# Tuning a nanobody against ribonuclease VapC

The target is an archaeal ribonuclease VapC: MIAVDSNIWIYYLDPTTEEHEKVKSELERVILSEEILTSTIIWMEVSHYLFKVSRLPRGELGGMIKKLLRLSTLRVADFDFAMLNESLDMLSERYRGRIGGRDATILAMMQDFGVKRIMTHDKGFKGLGLEVIDPV

The starting binder is a nanobody: QVQLQESGGGLVQAGGSLRLSCAASGISFSNYELAWYRQTPGKQRERIAIIFSDGSAIYVDSVKGRFTISRDDAKNTMYLQMNSLIPEDTAVYYCNLAVTERGDRENFWGRGTQVTVSS

The site combines two helical stretches of the target, one carrying E28, I31 and L32 and the other K67 and R70, with the loop from L71 to T73. The nanobody approaches it with its three CDR loops and part of its framework. Residues are numbered sequentially along each chain, not by an antibody scheme.

All structures and binding changes here are computed, and none has been checked by measurement. Each mutant is made from the best design so far and compared with it.

## T100V

Problem: What does T100V, in the binder's CDR3, do to binding?

Solution: Computed binding goes up. T100 only grazes the target's R70 and S72, while V100 packs against both. Valine has nearly the shape of threonine, with a methyl in place of the hydroxyl, so this spot seems to prefer a nonpolar surface. T100V is carried forward.

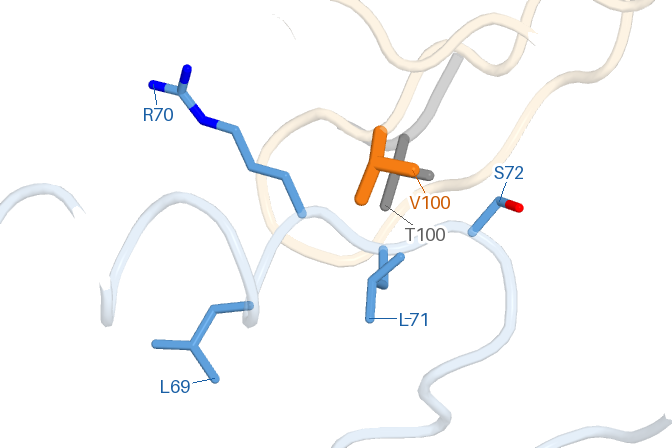
T100V beside the target's R70 and S72, with the old side chain in gray, the new one in orange and target residues in blue. Dashes in these pictures mark polar contacts in a single prediction; some don't hold up in repeat predictions, and the text doesn't count them.

## D54E

Problem: How does D54E, a longer acid in CDR2, fare?

Solution: It is predicted to be very harmful. D54 forms a salt bridge with the target's K67, but the mutant has no reliable bound pose. The charge is the same, so the extra methylene probably puts it in the wrong place. D54 stays.

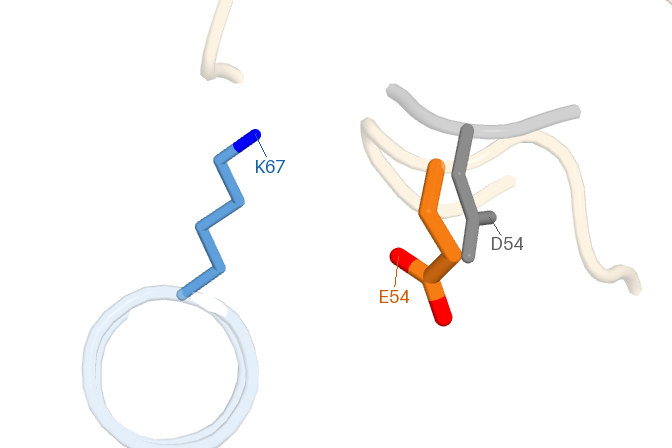
D54E with the target's K67.

## E33D

Problem: What happens when E33D shortens an acid in CDR1?

Solution: Computed binding goes down sharply. E33 makes hydrogen bonds to the target's S72, including its backbone, whereas the mutant cannot be placed with confidence. Aspartate may fall short of those partners, leaving an unsatisfied charge at the interface. The change is dropped.

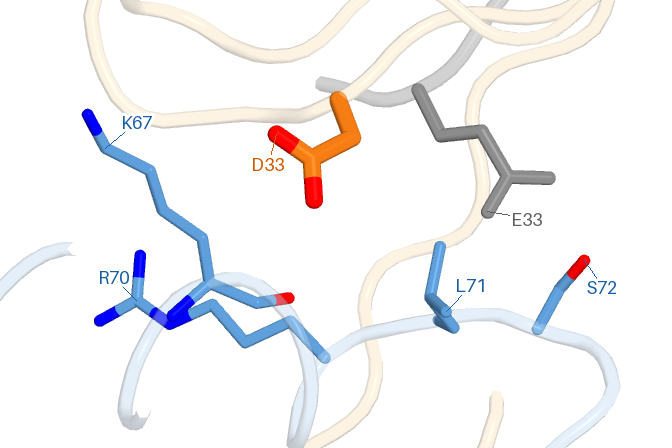
E33D near the target's R70, L71 and S72.

## I58L

Problem: Does I58L, a swap between isomers in CDR2, matter?

Solution: It is expected to hurt badly. I58 rests on the target's E28, I31 and L32, and with leucine no convincing complex emerges. Leucine is similarly greasy but branches one carbon farther from the backbone, which suggests that shape counts here. I58 is retained.

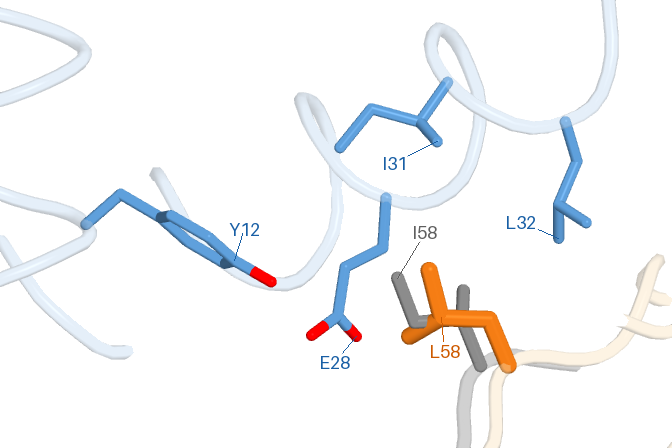
I58L among the target's E28, I31 and L32.

## V100I

Problem: What comes of adding one carbon in CDR3 with V100I?

Solution: Computed binding goes down. V100 packs on the target's R70 and S72, but I100 keeps only S72. With threonine and isoleucine both behind valine, the position appears to want a side chain that is nonpolar and also small. Valine stays.

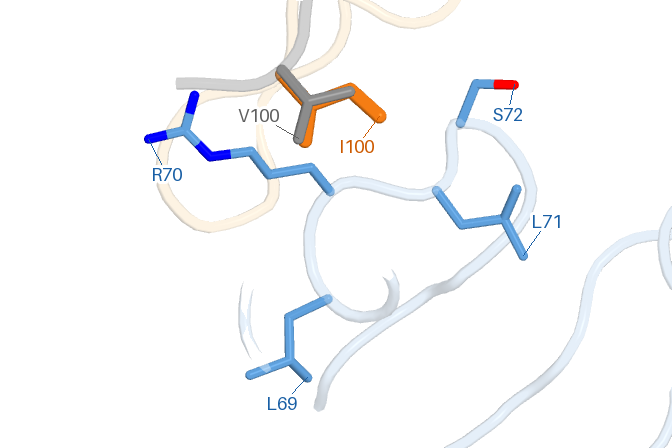
V100I next to the target's R70 and S72.

## F52P

Problem: How does the binder respond to F52P in CDR2?

Solution: The change is predicted to be harmful. In the best design so far, F52 lies against the target's K67 and L71, while proline reaches only L71. The binder also loses hydrogen bonds from R47 to the target's S72 and from S56 to its K67. Removing the broad ring and constraining the backbone may unsettle the neighbors, and F52 is kept.

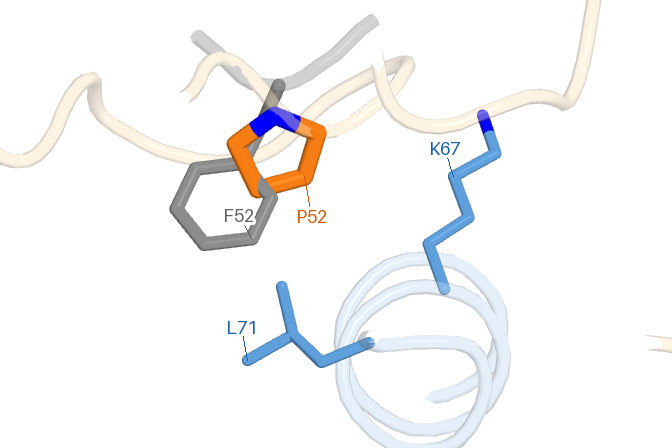
F52P with the target's K67 and L71.

## E33V

Problem: What if E33V puts a small nonpolar residue in CDR1?

Solution: It is expected to help. E33's hydrogen bonds to the target's S72 disappear, and V33 packs on R70. The binder's framework residue R47 also trades partners: it leaves S72, hydrogen bonds to T73 and the backbone of I31, and packs on T73.

So position 33 does not need an acid. Aspartate may have paid the cost of burying a charge with nothing in return, a cost valine avoids. E33V joins T100V in the best design so far.

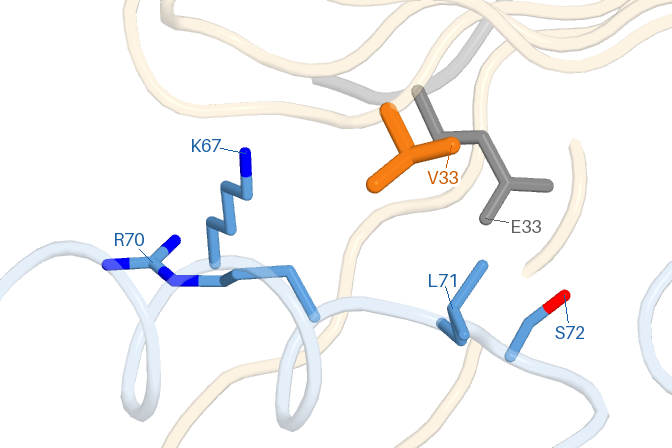
E33V beside the target's R70, L71 and S72.

## I58Y

Problem: What is the effect of an aromatic ring in CDR2, through I58Y?

Solution: Computed binding goes down steeply. Isoleucine's packing on the target's E28, I31 and L32 gives way to no dependable pose at all. Tyrosine may be too bulky for a spot where even leucine seems to fit poorly. The mutant is set aside.

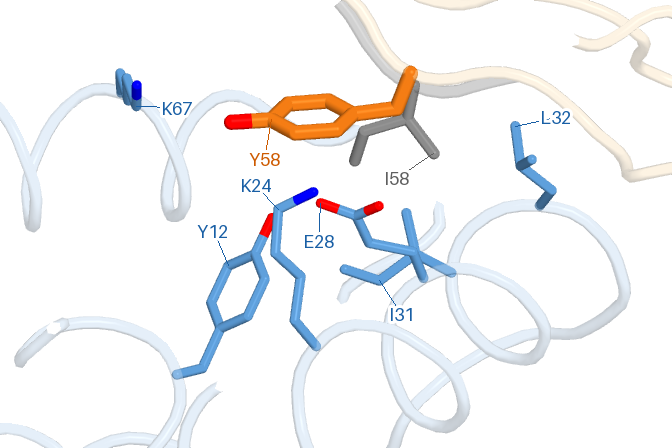
I58Y laid onto the earlier design's pose, with the target's Y12, K24, E28, I31, L32 and K67.

## D54Y

Problem: How does D54Y, an acid exchanged for an aromatic in CDR2, turn out?

Solution: It is predicted to be harmful. D54 both packs on the target's K67 and pairs with its charge. Y54 spreads across M64, K67 and L68 but cannot form the salt bridge. The binder's F52 and S56 also lose their contacts with K67, and its N107 loses a hydrogen bond to the target's S72. The wider packing apparently does not repay these losses, so D54 remains.

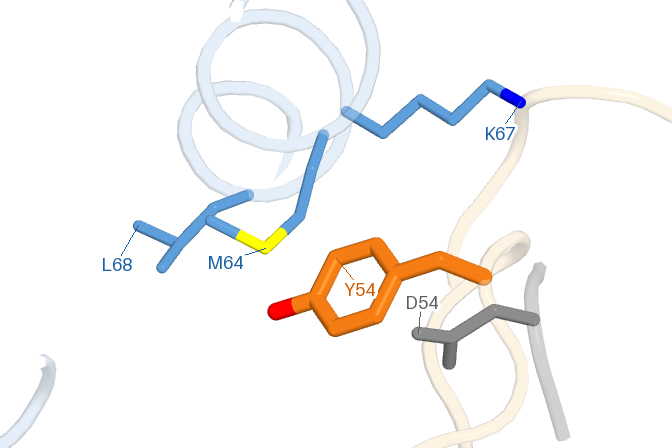
D54Y with the target's M64, K67 and L68.

## I58N

Problem: What does a polar amide do in CDR2, in the mutant I58N?

Solution: The change is expected to hurt a great deal. Where isoleucine covers the target's E28, I31 and L32, asparagine yields no trustworthy binding arrangement. An amide is probably a poor partner for this largely nonpolar patch, and the change is not kept.

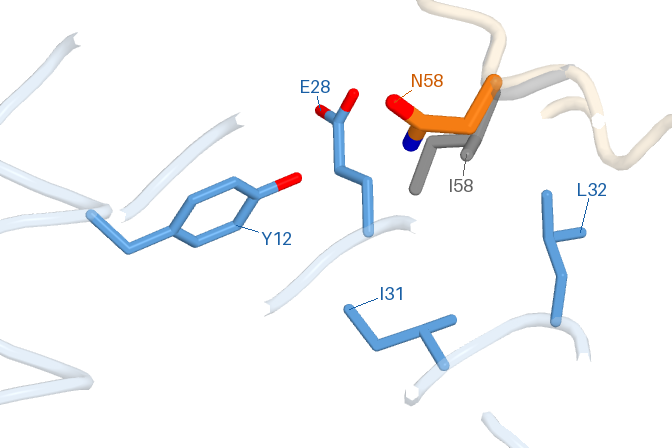
I58N laid onto the earlier design's pose, near the target's E28, I31 and L32.

## I58T

Problem: And I58T, which keeps a branch close to the backbone?

Solution: Computed binding again goes far down. The mutant has no credible pose to replace isoleucine's fit against the target's E28, I31 and L32. Threonine is branched like isoleucine but is smaller and more polar. Taken together, the four substitutions suggest that size, shape and hydrophobicity all matter, and I58 stays.

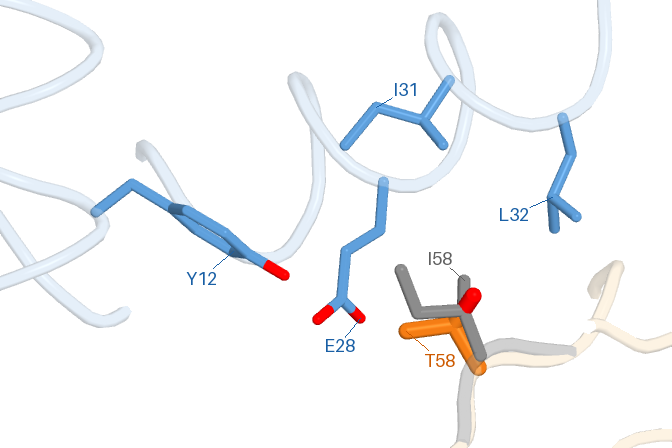
I58T laid onto the earlier design's pose, beside the target's E28, I31 and L32.

## A98E

Problem: What follows when A98E places an acid in CDR3?

Solution: It is predicted to be helpful. A98 hardly reaches the target's R70 and S72. E98 packs on S72 and hydrogen bonds to both its side chain and its backbone, although the binder's R47 stops packing on the target's T73.

These are the kinds of bonds that E33 used to make. A plausible reading is that glutamate now serves S72 from CDR3 while V33 keeps its nonpolar role. A98E is carried forward with T100V and E33V.

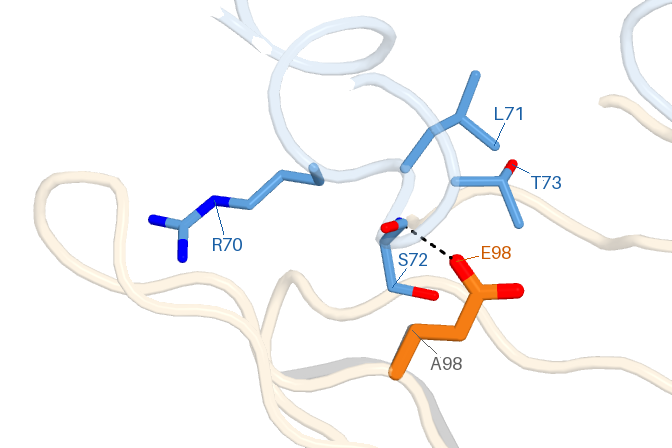
A98E with the target's R70, L71, S72 and T73.

## S56R

Problem: How does S56R, a long basic side chain in CDR2, perform?

Solution: Computed binding goes down by a wide margin. S56 hydrogen bonds to the target's K67, whereas R56 bonds to the target's Y12. That trade alone does not explain so large a drop, though a bulky positive group near a lysine may contribute. Serine is retained.

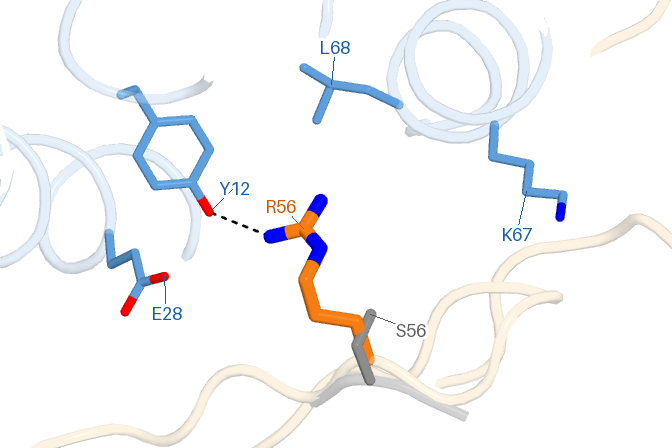
S56R among the target's Y12, E28, K67 and L68.

## D54S

Problem: What does D54S, a small neutral residue in CDR2, do?

Solution: It is predicted to be severely harmful. D54 has packing and a salt bridge with the target's K67, and the serine mutant finds no well-defined pose. Glutamate keeps the charge, tyrosine offers packing and serine stays short, yet none matches aspartate. The position seems to need negative charge at a short reach, so D54 is kept.

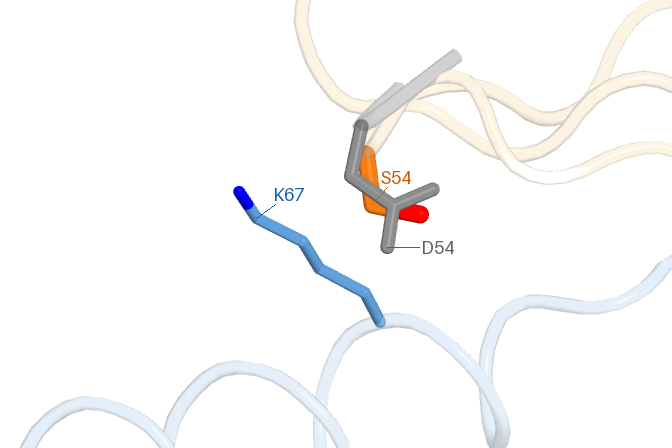
D54S next to the target's K67.

## F52L

Problem: What is the result of F52L, from aromatic to aliphatic in CDR2?

Solution: It is expected to hurt considerably. F52 now spans the target's K67, L68 and L71, while the leucine mutant's placement is uncertain. As with proline, the loss of the broad, flat ring is a likely cause, though the contacts do not explain why leucine costs more. F52 stays.

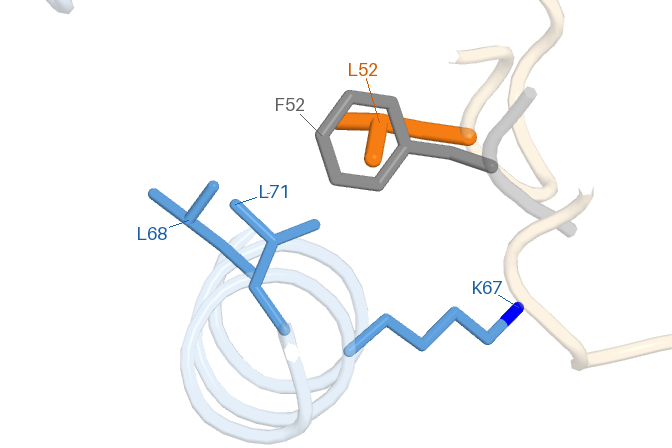
F52L with the target's K67, L68 and L71.

## The resulting design

The best design overall is E33V+A98E+T100V: QVQLQESGGGLVQAGGSLRLSCAASGISFSNYVLAWYRQTPGKQRERIAIIFSDGSAIYVDSVKGRFTISRDDAKNTMYLQMNSLIPEDTAVYYCNLEVVERGDRENFWGRGTQVTVSS

Its computed binding is far better than that of the starting nanobody, and its interface is predicted with confidence.

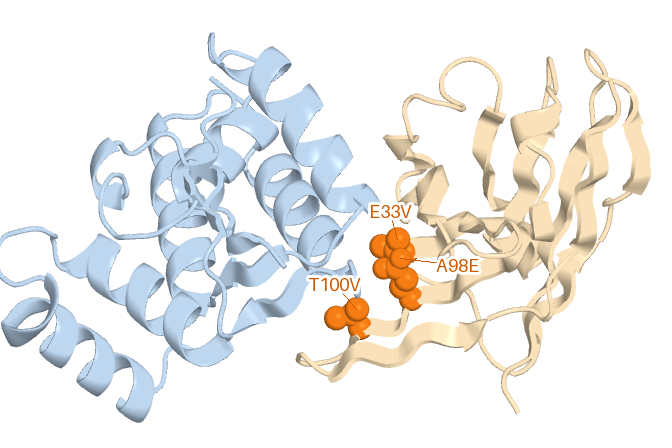
The whole final complex, with the target in pale blue, the binder in pale orange and the side chains that differ from the start as orange spheres.

## What this target wants from a binder

Around the target's I31 and L32, the predictions favor closely fitted nonpolar packing, with isoleucine at binder position 58. The binder's I50, V60 and R47 also cover L32, and its D61 forms a salt bridge with the target's R29, though none of those four positions was varied.

At the target's K67, they favor three cooperating binder residues: a short acid at 54, a small hydrogen-bonding serine at 56 and a phenylalanine at 52 that extends to L68 and L71.

Along the target's R70 to S72, they favor valines at binder positions 33 and 100 for packing, and glutamate at 98 for hydrogen bonds to S72. The binder's E101 adds a salt bridge to R70, and its R105 and N107 also bond to S72.

The predictions argue against removing the ring at 52, adding arginine at 56, or making any of the tested replacements at 54 and 58. Even conservative swaps deserve caution, since D54E, E33D, I58L and V100I all lower computed binding.